The starting design is a nanobody (VHH) that sits against the helices, strands and a connecting loop of its target, an ABM domain-containing protein. Its long CDR3 loop supplies most of the interface, while CDR1 and CDR2 rest on the helical part.

Target sequence: MSQPIKLVAMMDLKTDAWPNIAAAVEQCVTLSRQEPGNMSYTVNKDLDKADRIVFIECWANEAAIDEHNSTAHFQNLIKTVEPYLREPMQLLKLSEITTF

Starting nanobody: EVQLLESGGGEVQPGGSLRLSCAASGFTISKAYMSWYRQAPGKQREWVSTITILGDTYYAESVKGRFTISRDNAKNTLYLQMSSLRAEDTAVYYCAKPWPTPPPFLPYESLVQYWGQGTLVTVKP

Residues are numbered sequentially along each chain, not by an antibody scheme. In CDR3, Trp99 lies against the target's Ile65, Leu91 and Lys93, and a proline-rich stretch follows it across the surface. The binder's Lys31 and Lys97 form salt bridges with the target's Glu67 and Asp66, respectively. All structures and binding changes here are computed predictions, and none has been confirmed by measurement.

## Mutant 1: position 105

Will Phe105→Tyr let the binder engage the target more strongly? No, it is predicted to bind far less strongly than the starting design. Phe105, in CDR3, has no stable contact with the target, yet adding a hydroxyl to its ring leaves the nanobody without a reliable placement. The contacts do not explain this, and the starting design remains the current lead.

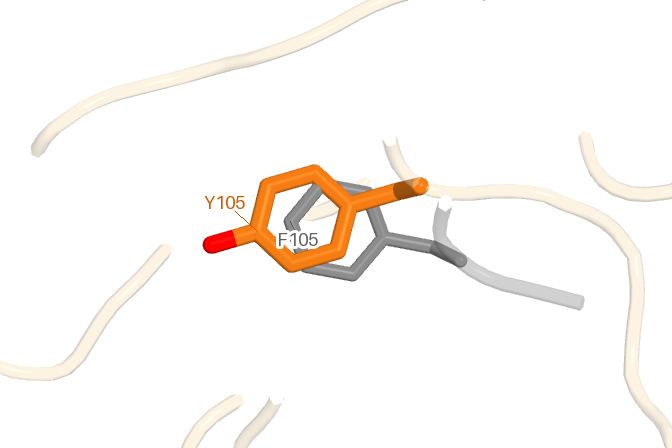
Phe105→Tyr, with the old side chain in gray and the new in orange; target residues, blue in close-ups, are too distant to appear here. In every panel, a dashed line is a polar contact in that particular model; the discussion ignores those that don't recur across predictions.

## Mutant 2: position 108

What is the binding outcome of Tyr108→Thr? A predicted improvement, and this mutant becomes the current lead. Neither side chain holds a contact with the target, so the interface offers no direct explanation. A small, branched residue may suit the shape of CDR3 better than a bulky ring.

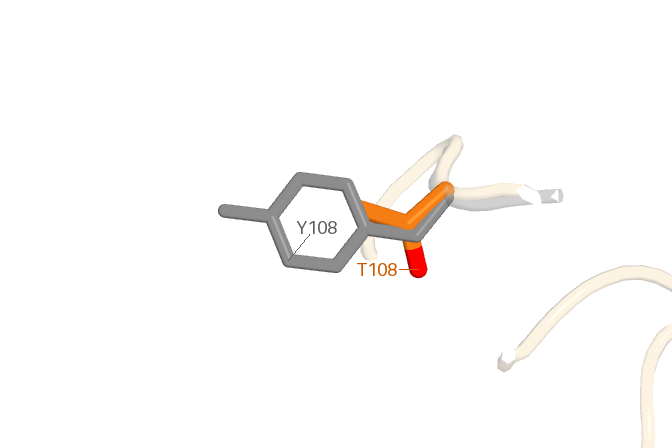
Tyr108→Thr, with no target residue near enough to draw.

## Mutant 3: position 105

With Thr108 in place, does the Phe105→Tyr mutant gain or lose affinity? It loses a great deal of predicted affinity, so Phe105 stays. Neither ring engages the target steadily, and over in CDR2, Leu54 loses its contact with the target's Gln75. That small change hardly accounts for so large a drop.

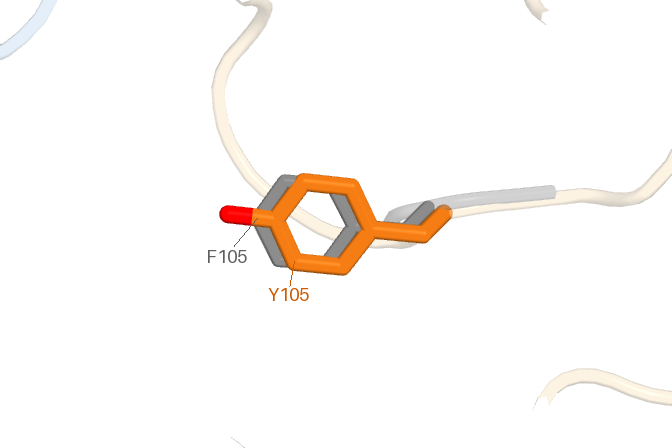
Phe105→Tyr, with no target residue within drawing range.

## Mutant 4: positions 31 and 101

Could Lys31→Leu together with Thr101→Leu boost binding? No, the pair is expected to reduce it sharply and is not kept. In the current lead, Lys31 of CDR1 pairs with the target's Glu67 and touches its Ser70, while Thr101 of CDR3 rests on the target's Met89. The mutant has no dependable bound structure. Leucine cannot form the salt bridge, which may matter, but the two mutations cannot be judged separately.

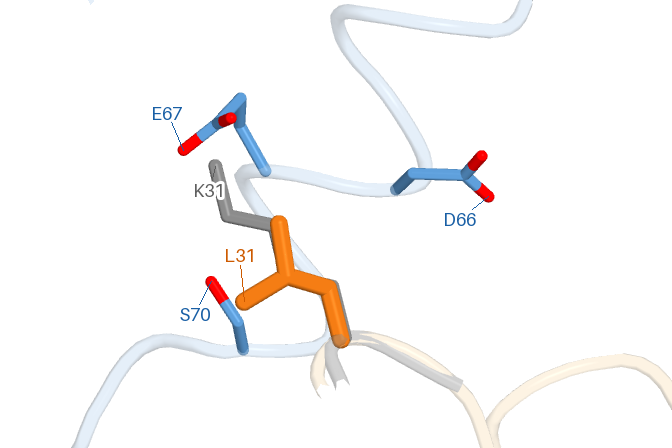
Lys31→Leu, overlaid on the earlier design's pose beside the target's Asp66, Glu67 and Ser70.

## Mutant 5: position 33

Will Tyr33→Asn tighten the binder's hold? No, the modelled hold is much weaker, and the current lead stands. Tyr33, in CDR1, hydrogen-bonds to the target's Gln75, and asparagine has a much shorter reach. However, this mutant cannot be placed on the target with confidence, so it is unclear whether that bond has anything to do with the loss.

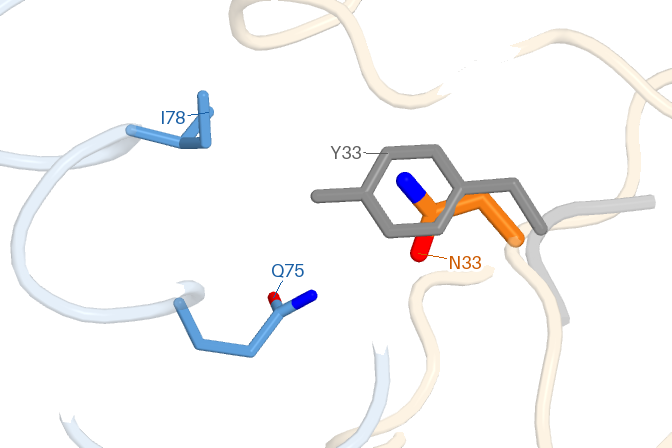
Tyr33→Asn, with the target's Gln75 and Ile78.

## Mutant 6: position 54

What does Leu54→Pro do to binding? It brings a large predicted improvement and joins Thr108 in the current lead. Leu54, in CDR2, leans on Gln75 in a target helix, whereas proline only grazes it. Elsewhere, the binder's Ser110 gains a hydrogen bond to the backbone of the target's Leu91. Proline restricts backbone rotation, so the benefit may come from steadying CDR2 more than from direct contact.

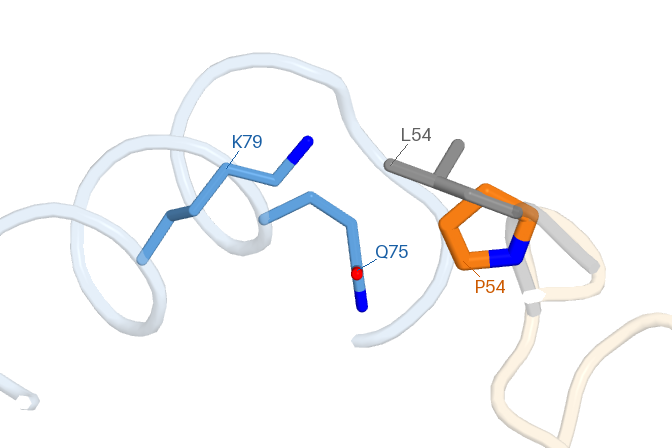
Leu54→Pro, with the target's Gln75 and Lys79.

## Mutant 7: position 104

Does Pro104→Arg lose or gain affinity relative to the current lead? It gains predicted affinity and is carried forward. Pro104 rests on the target's Pro88. Arginine instead lies along the target's Glu82 and hydrogen-bonds to the target backbone at Glu82 and Leu85, while its own backbone also bonds to Glu82. Carbonyls are often exposed where a helix gives way to a loop, and satisfying them plausibly outweighs repulsion from the target's nearby Lys14.

Other binder residues adjust too. Phe105 now meets the target's Leu85 and Glu87, and Trp99 picks up contact with the target's Ile65, while Thr101 and Ser110 lose their contacts.

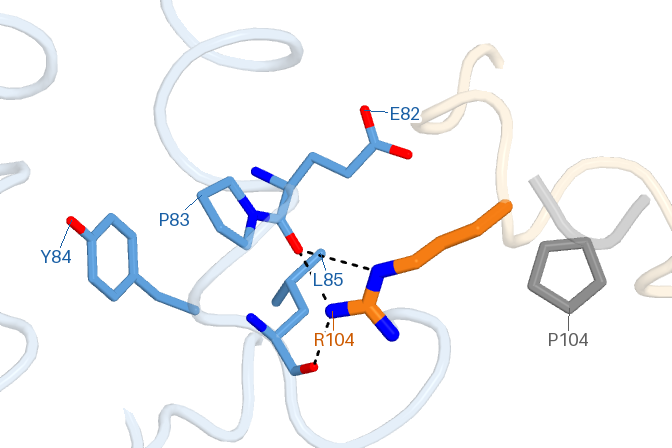
Pro104→Arg, with the old binder overlaid on the new pose near the target's Glu82, Pro83, Tyr84 and Leu85.

## Mutant 8: position 33

Could Tyr33→Asn boost binding now that Pro54 and Arg104 are present? No, predicted binding stays about level, and the current lead is unchanged. The hydrogen bond to the target's Gln75 disappears, but the binder's Pro54 settles against that residue and its Lys31 reaches the target's Asp66. These contacts may compensate. A mutation that is costly in one design can be tolerated in another.

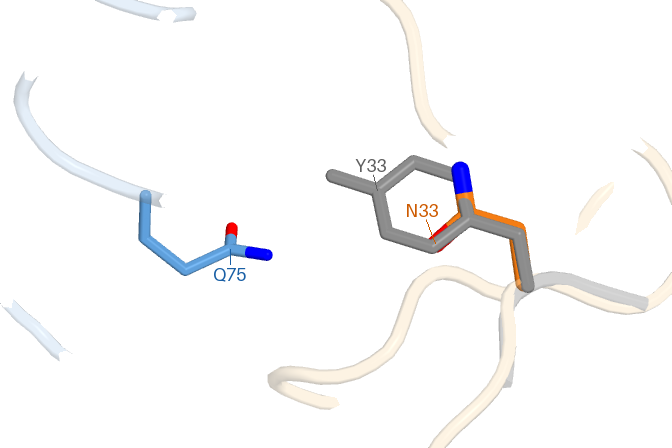
Tyr33→Asn, with the target's Gln75.

## Mutant 9: positions 52 and 105

Will Thr52→Ile with Phe105→Tyr make the binder engage more strongly? No, less strongly by prediction, so neither is kept. Position 52 in CDR2 has no lasting target contact either way. Tyr105 preserves the ring's contacts with the target's Leu85, Glu87 and Pro88 and adds a hydrogen bond to the Leu85 backbone, but the binder's Ile53 leaves the target's Asn69. Either mutation could be responsible, and an extra hydrogen bond is no guarantee of a gain.

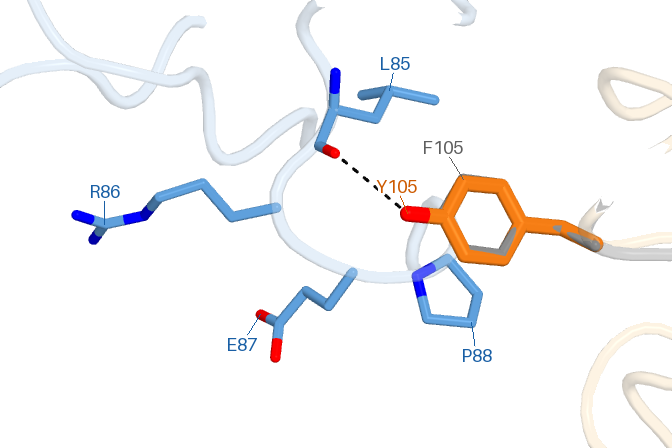
Phe105→Tyr, with the target's Leu85, Arg86, Glu87 and Pro88.

## Mutant 10: position 111

What is the effect of Leu111→Tyr on binding? A predicted reduction, so Leu111 stays. This CDR3 leucine only brushes the target's Pro88 and Met89, whereas tyrosine presses on both and hydrogen-bonds to the Met89 backbone. The added contacts do not explain the loss, though fitting a larger, more polar side chain here may carry a cost.

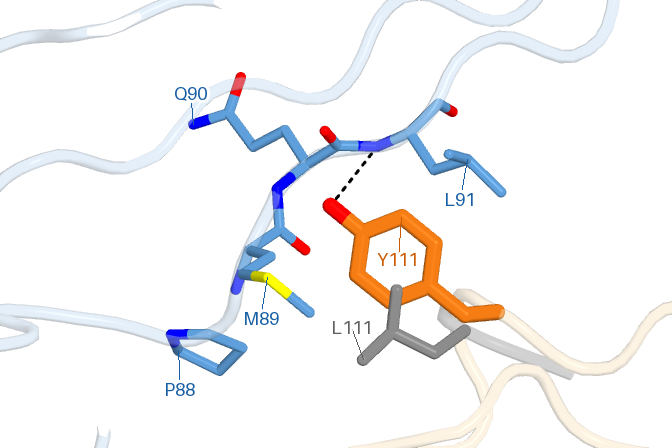
Leu111→Tyr, with the target's Pro88, Met89, Gln90 and Leu91.

## Mutant 11: position 108

Is affinity gained or lost with Thr108→Pro? It is predicted to fall steeply, and threonine is retained. In the current lead, Thr108 lies against the target's Pro88. Proline does the same, and the binder's Pro54 even gains contact with the target's Gln75. The cause may therefore lie within CDR3, where proline removes a backbone hydrogen-bond donor and limits the shapes available.

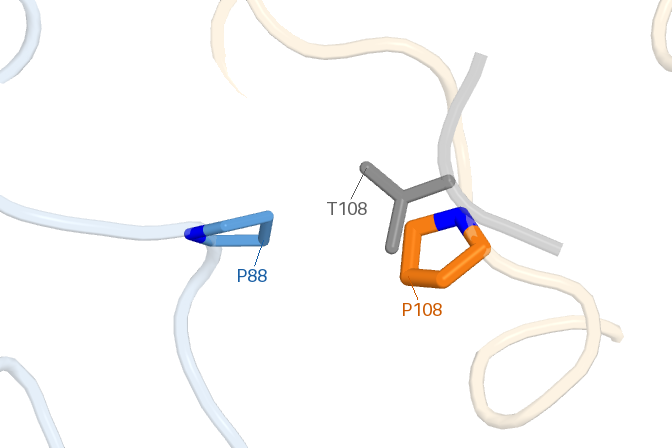
Thr108→Pro, with the target's Pro88.

## Mutant 12: positions 104 and 105

Could Arg104→Lys combined with Phe105→Leu strengthen binding? No, computed binding is far weaker, and both are dropped. Lysine stays against the target's Glu82 but lacks arginine's hydrogen bonds to the target backbone at Glu82 and Leu85. Leucine keeps the target's Leu85 and Pro88 but misses its Glu87. A new bond from the binder's Gln113 to the target's Glu62 does not rescue the pair. Preserving charge and hydrophobicity seems insufficient, although each mutation's share is unknown.

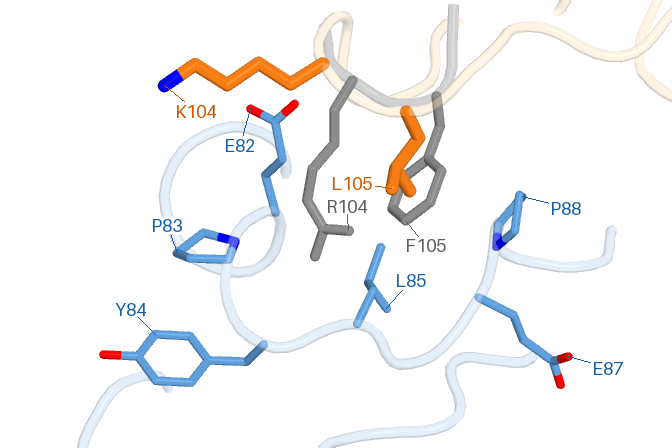
Arg104→Lys and Phe105→Leu, with the target's Glu82, Pro83, Tyr84, Leu85, Glu87 and Pro88.

## Mutant 13: position 114

Will Tyr114→Leu give the binder a stronger grip? No, a far weaker one is predicted, so Tyr114 stays. This tyrosine, at the end of CDR3, rests on the target's Glu62 and hydrogen-bonds to both it and the target's Lys93. Leucine keeps none of these contacts, probably because it lacks the reach and the hydroxyl that suit this charged patch.

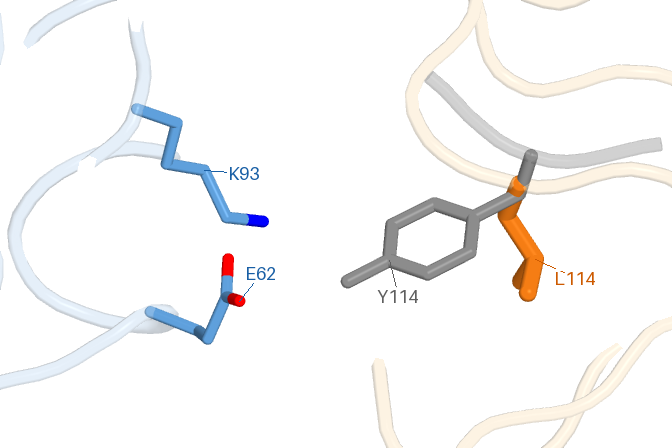
Tyr114→Leu, with the target's Glu62 and Lys93.

## Mutant 14: position 103

How does binding respond to Pro103→Tyr? With a large predicted reduction, leaving the current lead in place. Pro103 only skims the target's Glu82. Tyrosine instead meets the target's strand residues Leu7 and Leu91, and the nanobody shifts position. Its Tyr33 and Thr108 part from the target's Gln75 and Pro88, respectively. The large ring seems to find room at the expense of the existing fit.

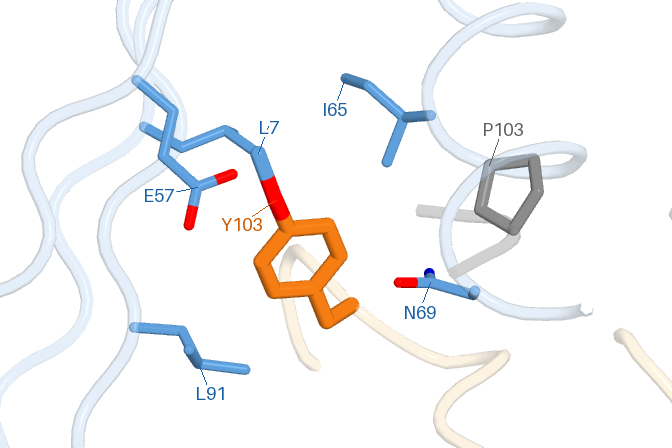
Pro103→Tyr, with the old binder overlaid on the new pose near the target's Leu7, Glu57, Ile65, Asn69 and Leu91.

## Mutant 15: positions 33 and 98

Does the mutant carrying Tyr33→Asn and Pro98→Ala lose or gain affinity? It gains predicted affinity and becomes the current lead. Asn33 gives up the bond to the target's Gln75, and position 98 in CDR3 has no firm contact before or after. The binder's Lys31 gains contact with the target's Asp66 and Ser70, and its Pro54 with Gln75. The binder's Arg104 is no longer close to the target's Lys14, though its own backbone stops bonding to the target's Glu82.

Tyr33→Asn alone is about neutral in the same design, which points to Pro98→Ala, by itself or in concert with Asn33. Alanine may let CDR3 settle more comfortably.

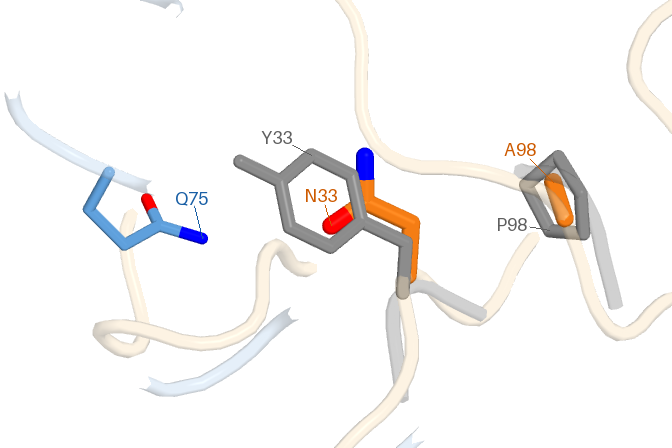
Tyr33→Asn and Pro98→Ala, with the target's Gln75.

## Mutant 16: positions 27 and 102

Could Phe27→Tyr plus Pro102→Asn boost binding? No, a large drop is expected, and neither is kept. Either ring at position 27 in CDR1 scarcely reaches the target's Asp66. Pro102 nestles among the target's Ile78, Glu82 and Leu85, and asparagine trades the Ile78 packing for a hydrogen bond to that residue's backbone. Among other shifts, the binder's Thr108 leaves the target's Pro88 and its Tyr114 loses the bond to the target's Lys93. A polar amide may suit this largely hydrophobic spot poorly, but neither mutation is tested alone.

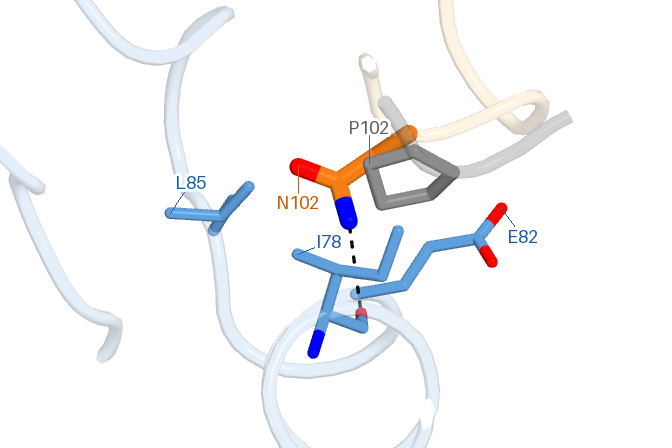
Pro102→Asn, with the target's Ile78, Glu82 and Leu85.

## Mutant 17: position 104

Will Arg104→Tyr let the binder hold the target more strongly? No, far less strongly in the prediction, so arginine stays. The hydrogen bonds to the target backbone at Glu82 and Leu85 vanish, and tyrosine makes only glancing contact with the target's Ile78 and Glu82. The binder's Phe105 also comes away from the target loop, although its residues 101 to 103 gain contacts there. Arginine appears to anchor this stretch and position its aromatic neighbor.

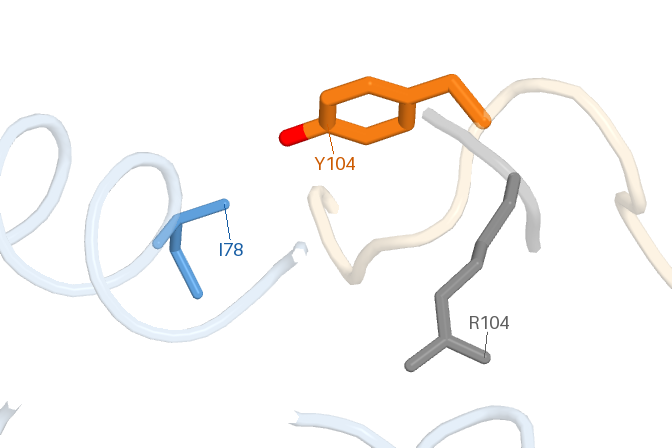
Arg104→Tyr, with the old binder overlaid on the new pose near the target's Ile78.

## Mutant 18: position 97

What is the binding outcome of Lys97→Arg? A predicted reduction, so lysine is retained. At the base of CDR3, Lys97 forms salt bridges with the target's Glu62 and Asp66, while arginine pairs only with Asp66. The binder's Tyr114 also loses hold of Glu62, and its Lys31 leaves the target's Ser70. The bulkier charged group probably fits less well between these acids.

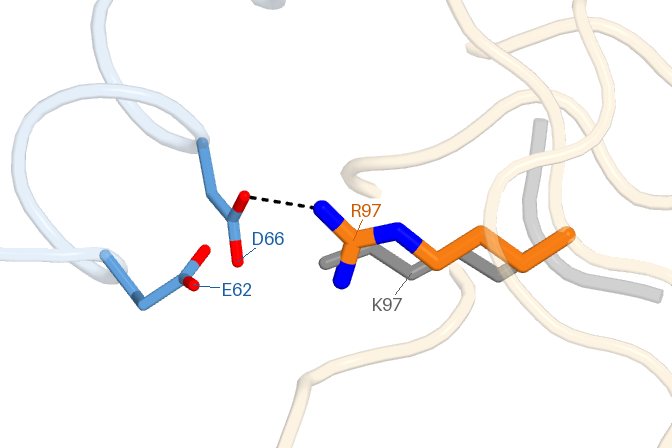
Lys97→Arg, with the target's Glu62 and Asp66.

## What does this target want from a binder?

The best design overall is mutant 15, which carries Tyr33→Asn, Leu54→Pro, Pro98→Ala, Pro104→Arg and Tyr108→Thr. It is predicted to bind far better than the starting design, and its interface is modelled with confidence.

Final sequence: EVQLLESGGGEVQPGGSLRLSCAASGFTISKANMSWYRQAPGKQREWVSTITIPGDTYYAESVKGRFTISRDNAKNTLYLQMSSLRAEDTAVYYCAKAWPTPPRFLPTESLVQYWGQGTLVTVKP

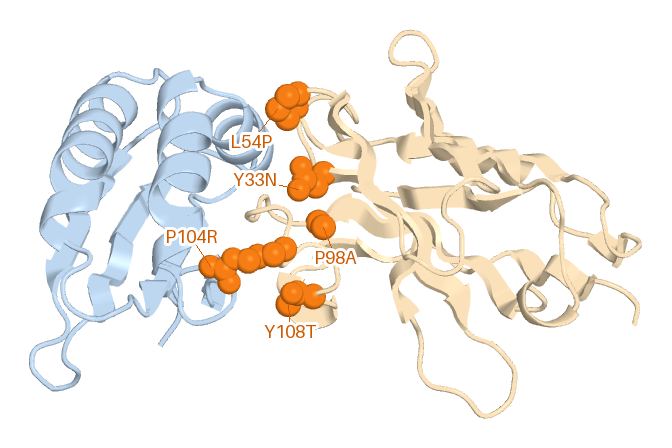
The whole final complex, with the target in pale blue, the binder in pale orange and the side chains that differ from the start as orange spheres.

The predictions favor a hydrophobic CDR3 core. The binder's Trp99 covers the target's Leu7, Ile65, Leu91 and Lys93, its Pro100 meets the target's Asn69 and Phe74, and its Pro102 sits by the target's Ile78 and Leu85. Next to this core, they favor arginine at 104 to bond with the target backbone, and phenylalanine at 105 and threonine at 108 against the loop around the target's Pro88.

For the target's acidic Glu62, Asp66 and Glu67, the favored partners are lysines at binder positions 31 and 97, with hydrogen bonds from Gln113 and Tyr114. Positions with little direct contact matter too, perhaps through loop shape: proline is favored at 54, and alanine at 98 alongside Asn33.

The predictions argue against tyrosine at binder positions 103, 104, 105 and 111, proline at 108, leucine at 114 and arginine at 97. On this surface, even a conservative swap or an added contact can lower predicted affinity, so each mutation is best judged by what happens to the whole interface.